The target is the SseB protein N-terminal domain-containing protein from Actinopolyspora alba.

Target sequence: MMYLPCETHVARAEDAVVQLRELDDGRLVLPVYSALDRLHSCCGRRQPWLVMPATQLGKLRRIAYFDLVVLDMDIPEEQRVQEVNR

Starting nanobody, numbered sequentially along the chain: QVQLQESGGGLVQAGDSLRLSCTTSGSTSSIYEMGWFRQAPGEEREFGASIYRSGRTNYADSVKGRFTISRDNAKNTVYLQMNSLKAEDTAVYYCAAGERKFVIYIGTSYYWGQGTQVTVSS

This is the structural model for those sequences.
Amino acid sequence: MMYLPCETHVARAEDAVVQLRELDDGRLVLPVYSALDRLHSCCGRRQPWLVMPATQLGKLRRIAYFDLVVLDMDIPEEQRVQEVNR
Amino acid sequence: QVQLQESGGGLVQAGDSLRLSCTTSGSTSSIYEMGWFRQAPGEEREFGASIYRSGRTNYADSVKGRFTISRDNAKNTVYLQMNSLKAEDTAVYYCAAGERKFVIYIGTSYYWGQGTQVTVSS
């Protein structure tokens, strides 16, 4: 099972919007996490997520473009989910 | 709230070119990503090409170098120039629009056109 950062929490996976990240060199990354506490430590506790079997990650390439998958990527504090400030 | 209309599909021979068009209407200021997907008979719909509001383009490996996505903002139109067509490119081509950049929509959260058939005979 892999944890994927999402835009918002959803009740059903088919409604999910999974986040990609752009590196400084322009490459698009799909960040995935091996455990929920890894996601929390790397992305912050406010990061919405979904869980997916690792065997389903390969199917994502058929529906979206990204350059690479990165396991347990640390997200700089300034890029993490913040409180909504209207 | 966003409507998409594709045009330009047809029957061609291998090696030929085609240009697809997708015109958007409605709340177009909310769109960050436009793209083309395709679905061959018996297959799942698959990503082909996309263009972000910034002008950045992305391509599936199977079409990179042969297909070019571009946009004319004055006409609210996105184009897919398909060169060196192969029988494997035979599919219904769908235009898609998304309101967020740098995301994967797991379900069908894109706005979708109705599709245009491209058939490449060998």
């Amino acid at each position: 099972m892999m944890y994927l950062p999402c835009e918002t929490h959803v009740a059903r996976a088919e409604d999910a919007v999974v986040q990609l990240r752009e590196l400084d060199d322009g490459r698009l990354v799909l960040p995935v996490y091996s455990a929920l506490d890894r996601l929390h430590s790397c992305c912050g506790r406010r990061q919405p997520w979904l869980v997916m079997p690792a065997t389903q990650l390969g199917k994502l390439r058929r529906i979206a473009y990204f350059d690479l998958v990165v396991l347990d990527m640390d997200i700089p504090e300034e890029q993490r989910v913040q409180e909504v400030n209207r | 709230q966003v409507q998409l209309q594709e045009s330009g599909g047809g029957l061609v021979q291998a090696g030929d070119s085609l240009r697809l068009s997708c015109t958007t209407s409605g709340s177009t200021s909310s769109i960050y990503e436009m793209g083309w997907f395709r679905q061959a008979p018996g297959e799942e719909r698959e990503f082909g090409a996309s263009i972000y509001r910034s002008g950045r383009t992305n391509y599936a490996d199977s079409v990179k170098g042969r297909f070019t996505i571009s946009r004319d903002n004055a006409k609210n139109t996105v184009y897919l120039q398909m060169n060196s067509l192969k029988a494997e490119d035979t599919a219904v081509y769908y235009c898609a629009a998304g309101e967020r950049k740098f995301v994967i929509y797991i379900g069908t959260s894109y706005y979708w056109g109705q599709g245009t058939q491209v058939t490449v005979s060998s």

All structures here come from modelling, and every effect on binding is a prediction drawn from those models, with nothing measured.

E33V/F102L/Y105L is strongly disfavored by the calculation. No reliable binding pose emerges, so we only have the old contacts to go on. In the parent's CDR3, F102 lies against target L20, E22 and L28, and Y105 rests on target V17, while E33 in CDR1 has no steady partner. Leucine is still hydrophobic, but it may cover these surfaces less well than a flat ring. The starting design remains the parent.

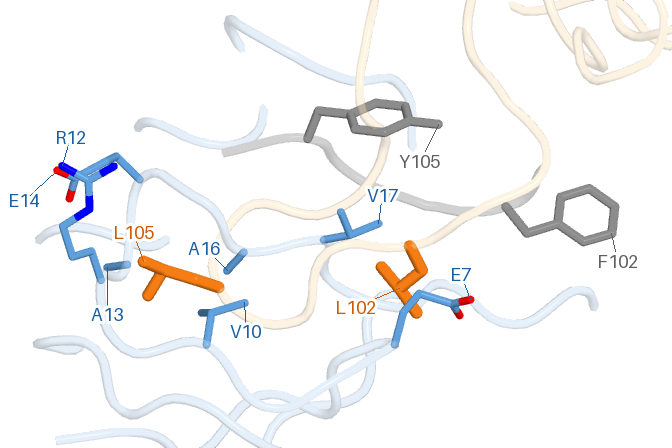
F102L and Y105L overlaid on the parent's pose near target E7, A16 and V17, with old side chains in gray, new ones in orange and target residues in blue. Dashes in these pictures mark polar contacts in a single prediction; the discussion ignores those that don't recur across predictions.

I104T/G107K is also heavily disfavored, with no dependable pose. The parent's I104 sits among target L20, L60, I63, A64 and F66, so threonine would put a hydroxyl in a greasy pocket. G107 makes a backbone hydrogen bond with target E14. Lysine might seem to suit that acidic neighbor, but the loop may need glycine's flexibility.

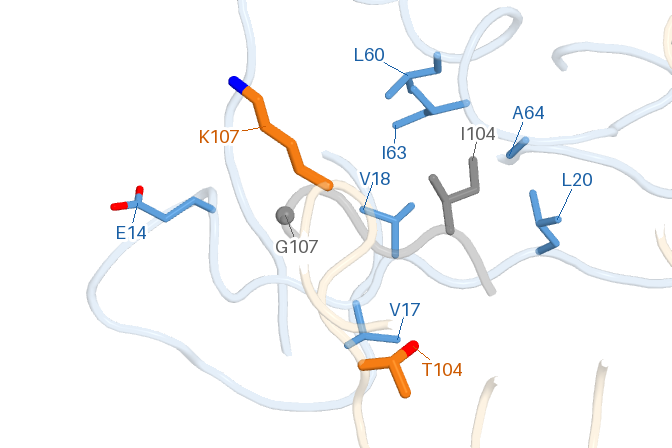
I104T and G107K on the parent's pose, with target E14, V18, L20, L60 and I63.

With F102L/V103D, the calculation goes sharply against the mutant and cannot place it confidently. The nanobody's V103 normally touches target E7 and V17. Aspartate would face a like charge and a nonpolar side chain, which probably compounds the loss of the ring at 102.

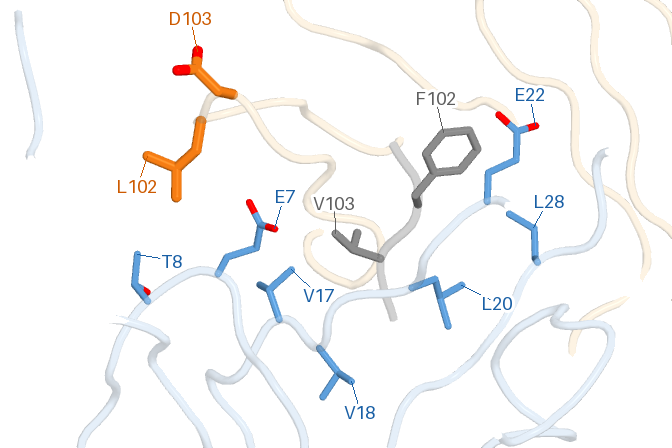
F102L and V103D on the parent's pose, beside target E7, V17, L20 and L28.

N58F/F102Y/T108S is favored by the calculation and becomes the parent. In CDR2, N58 touched only target Y65, whereas F58 reaches target L28 as well. Y102 keeps the backbone hydrogen bond to target L20 and the contacts with E22 and L28, though it no longer packs against L20. Position 108 just grazes target E14 either way. The nanobody's Y52 and R56 both let go of L28, and R56 loses its salt bridge to target D67. A ring spanning two hydrophobic residues is a plausible source of the gain, but the three mutations aren't separated.

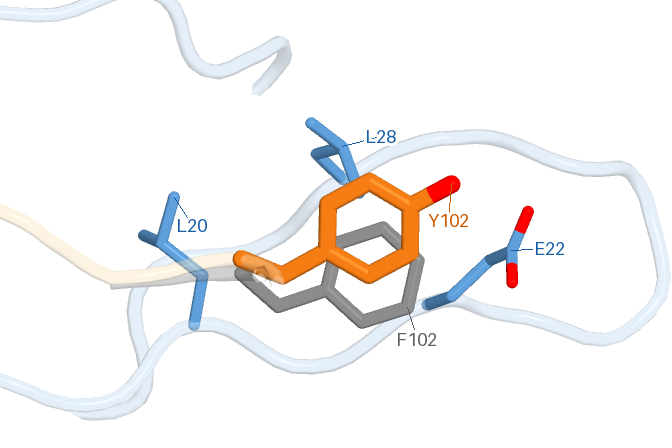
F102Y next to target L20, E22 and L28.

E33D/Y52T comes out strongly disfavored and is dropped. Neither the CDR1 glutamate nor the CDR2 tyrosine holds a steady target contact in this parent, yet the mutant has no reliable pose. The contacts don't explain this one.

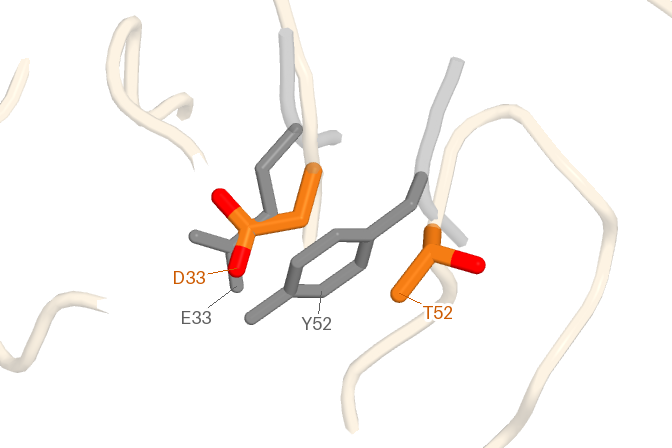
E33D and Y52T, with no target residue close enough to be drawn.

For V103M/G107K, the result is again heavily disfavored, with the binding mode unresolved. Methionine replaces a compact, strand-friendly valine beside target E7 and V17 with a long, flexible chain. This is also the second poor result involving lysine at 107, although each time it has company.

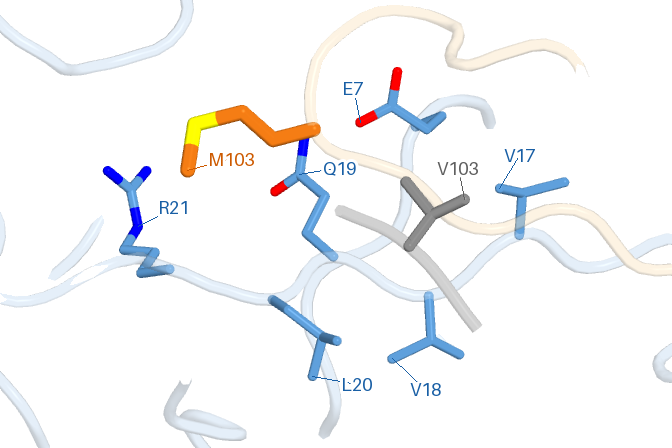
V103M on the parent's pose, near target E7, V17 and Q19.

The calculation strongly disfavors V103I/I104W and finds no convincing pose. Isoleucine at 103 adds only one carbon, so the tryptophan is the likelier culprit. The parent's I104 fits between target L20 and the L60/I63 helix while its backbone pairs with target V18. A bulky indole could push that backbone out of reach.

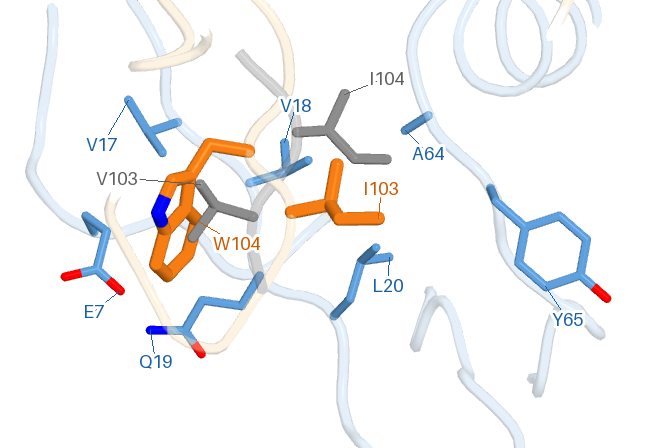
V103I and I104W among target V17, V18, L20, A64 and Y65.

Y102S/S109K is disfavored by a wide margin, again without a trustworthy pose. Serine can still make backbone hydrogen bonds, but it cannot cover target E22 and L28 as the tyrosine does. S109 only brushes target D15 and V17, and any attraction between the new lysine and D15 is evidently not enough to compensate.

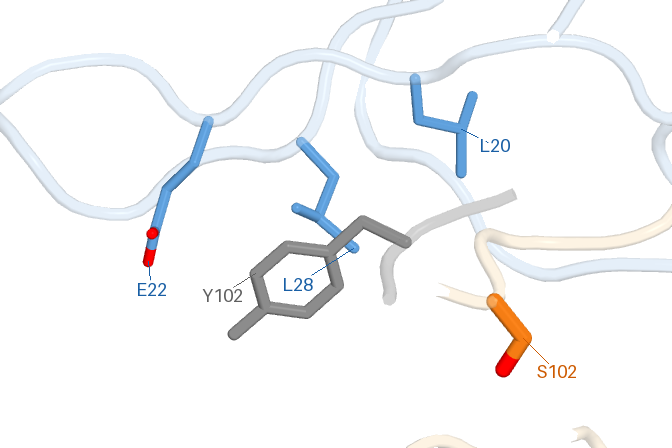
Y102S on the parent's pose, facing target L20, E22 and L28.

F58Y/I106P is strongly disfavored too, and its placement is uncertain. The parent's I106 pairs its backbone with target A16 and lays its side chain on A16 and V18. Proline has no amide hydrogen to donate and restricts the backbone, so it probably disrupts that pairing. Any effect of the added hydroxyl at 58, near target L28 and Y65, can't be read separately.

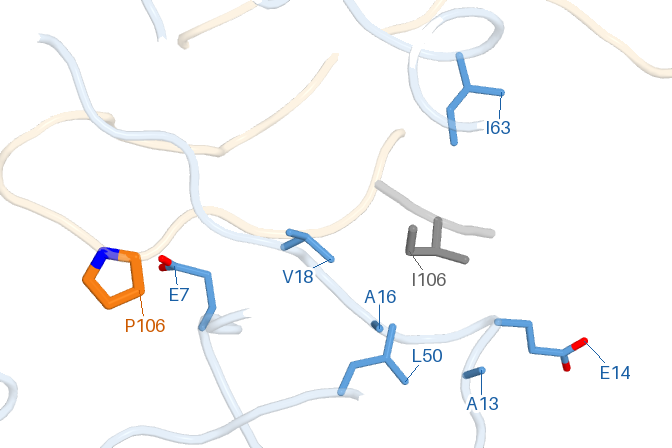
I106P on the parent's pose, near target E14, A16, V18 and I63.

I104P/I106P is heavily disfavored by the calculation, with no settled pose. These two isoleucines pair with target V18 and A16, making CDR3 run alongside the target like an extra beta strand. Two prolines would likely break that arrangement and remove much of its hydrophobic packing.

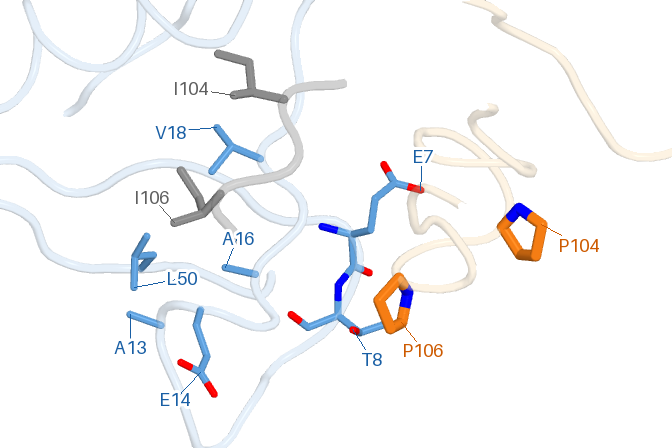
I104P and I106P on the parent's pose, alongside target E14, A16 and V18.

Y52T/S109G is favored, and both mutations carry forward. Position 52 has no steady target contact before or after, and G109 gives up serine's faint touch on target D15 and V17. Next door, however, the nanobody's S108 gains a backbone hydrogen bond with target E14. Glycine may let the end of the loop settle against the target. Y52T was also in a strongly disfavored pair, so its effect can't be judged apart from its partner.

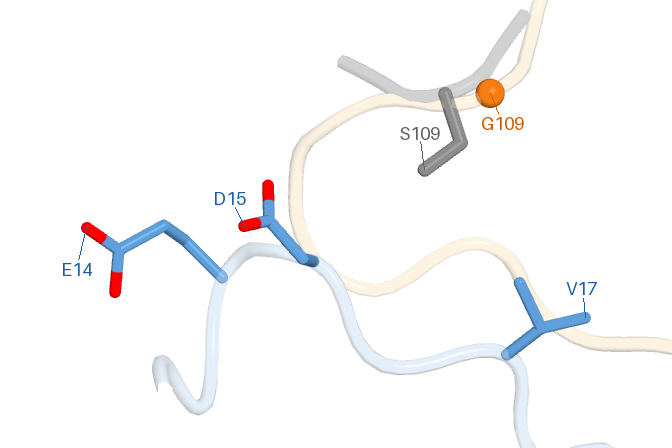
S109G near target E14, D15 and V17.

F58E/Y102V is strongly disfavored relative to this new parent and yields no reliable pose. Both rings that cover target L28 go at once. Glutamate brings a charge to the hydrophobic L28/Y65 patch, and valine is probably too short to span target E22 and L28.

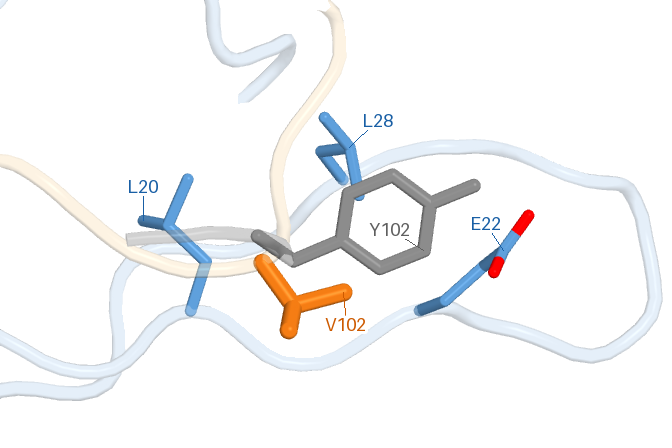
Y102V beside target L20, E22 and L28.

The calculation favors Y32D/E33D, which takes over as the parent. Neither CDR1 position contacts the target steadily, before or after. The nanobody's R100 stops packing against target E7 but keeps their salt bridge, which doesn't account for a gain. An indirect effect on loop shape is possible. Notably, E33D and Y52T, strongly disfavored as a pair earlier, now coexist in a different background.

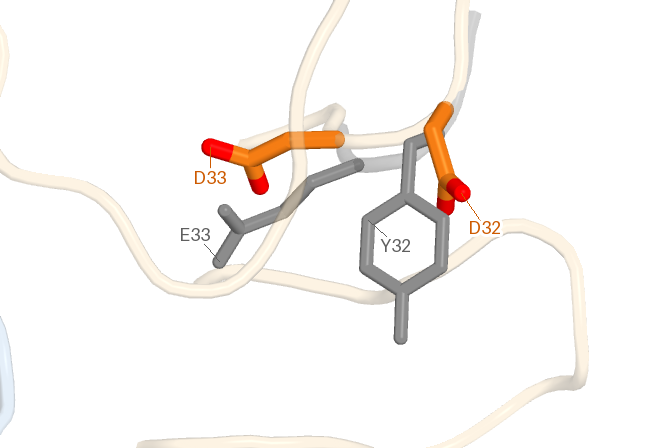
Y32D and E33D, with no target residue near enough to show.

Y59D/I106F is disfavored and is not kept. Position 59 in CDR2 hardly meets target Y65 with either side chain. F106 reaches more of the target than isoleucine did, touching E14, V18, M52, L60 and I63, and I104 picks up packing on target V18. But the backbone hydrogen bonds from 106 to target A16 and from G107 to target E14 both disappear. The larger ring seems to buy its extra packing at the expense of strand pairing.

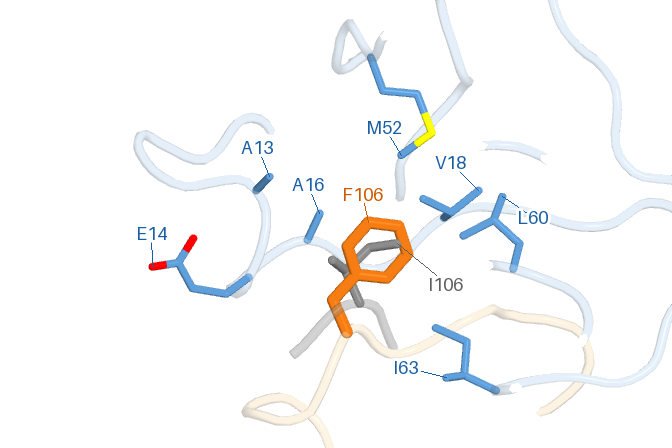
I106F among target E14, A16, V18, M52, L60 and I63.

F58W/Y102H is strongly disfavored by the calculation, so the parent stands. W58 still lies on target L28 and Y65. H102 retains the backbone bond to target L20 and the packing on E22 and L28, and even adds a hydrogen bond to E22. The contacts don't explain such a large drop, though tryptophan may fit awkwardly or the more polar histidine may suit L28 poorly.

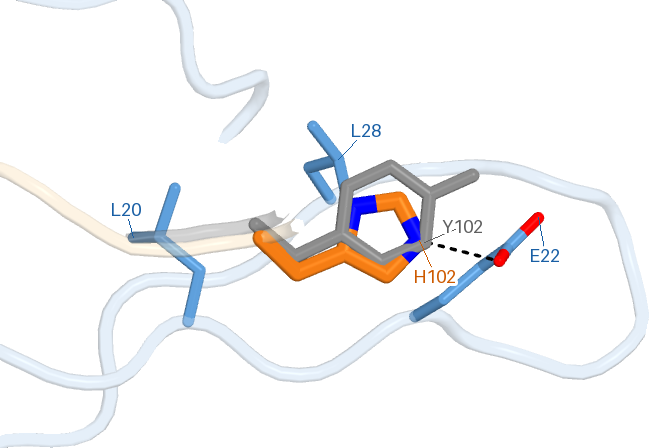
Y102H with target L20, E22 and L28.

Y105N/S108R is heavily disfavored and has no dependable pose. Asparagine removes the ring that rests on target V17. In this parent, S108 hydrogen bonds to both the backbone of target E14 and to D15. Arginine complements their charge, but is probably too long to reproduce serine's close-range bonds.

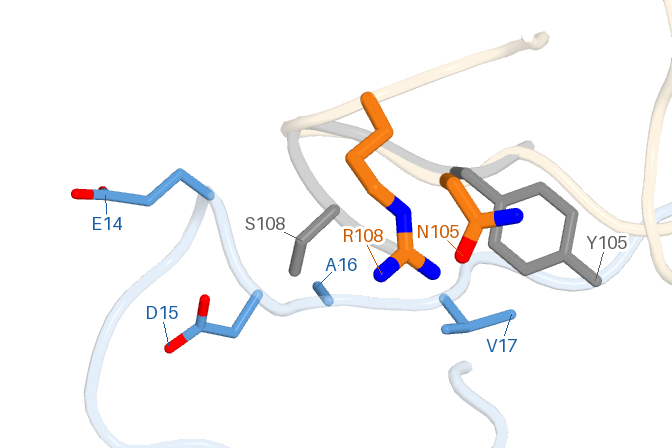
Y105N and S108R near target E14, D15, A16 and V17.

I104A/Y105N is strongly disfavored as well, with no pose the model can settle on. Alanine would leave the pocket around target L20, L60, I63 and F66 mostly empty, while asparagine again uncovers target V17. Both changes strip nonpolar surface from the middle of the paired strand.

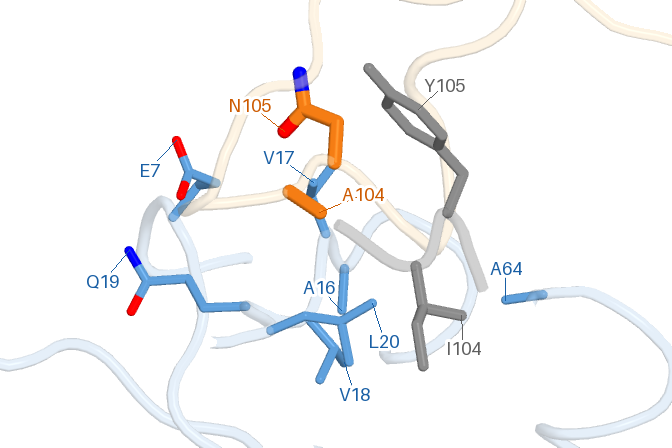
I104A and Y105N on the parent's pose, near target V17, V18, L20 and A64.

The best design is therefore the last parent, carrying Y32D/E33D/Y52T/N58F/F102Y/T108S/S109G. The calculation strongly favors it over the start and models its interface with confidence.

Final sequence: QVQLQESGGGLVQAGDSLRLSCTTSGSTSSIDDMGWFRQAPGEEREFGASITRSGRTFYADSVKGRFTISRDNAKNTVYLQMNSLKAEDTAVYYCAAGERKYVIYIGSGYYWGQGTQVTVSS

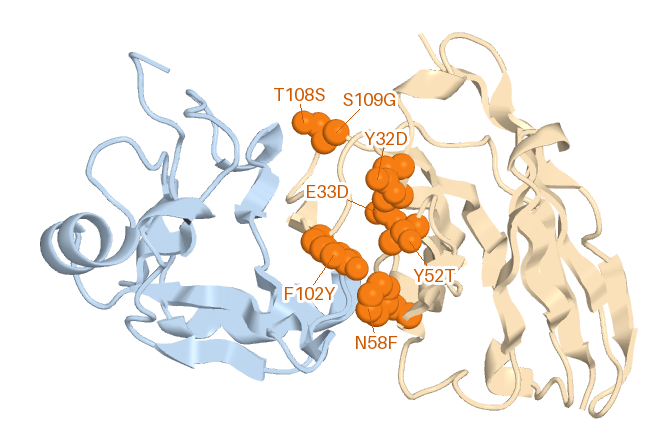
The final complex, with the target in pale blue, the nanobody in pale orange and side chains that differ from the start as orange spheres.

What the predictions favor against this target is a CDR3 that pairs with its backbone, with binder positions 102, 104 and 106 bonding to target L20, V18 and A16, and 107 and 108 to target E14. Along that strand they favor tyrosine or phenylalanine at 102, valine at 103, isoleucine in the hydrophobic pocket at 104, tyrosine over target V17 at 105 and isoleucine at 106. The strand ends in small residues, G107, S108 and G109.

Around it, the favored design has phenylalanine at 58 bridging target L28 and Y65, and framework F37 and F47 against target I63, with F47 extending to A64 and Y65. The binder's R56, R100 and E44 form salt bridges with target E22, E7 and R62, respectively, although none of these framework or salt-bridging positions was varied.

The predictions argue against prolines in the paired strand, smaller, polar or oversized residues at 104, loss of the rings at 58, 102 and 105, and long basic side chains at 107 to 109, despite the nearby acids. Every mutation came with others, so these preferences are inferences from combinations. Across them, keeping the backbone pairing and a close side-chain fit appears to matter more than adding contacts.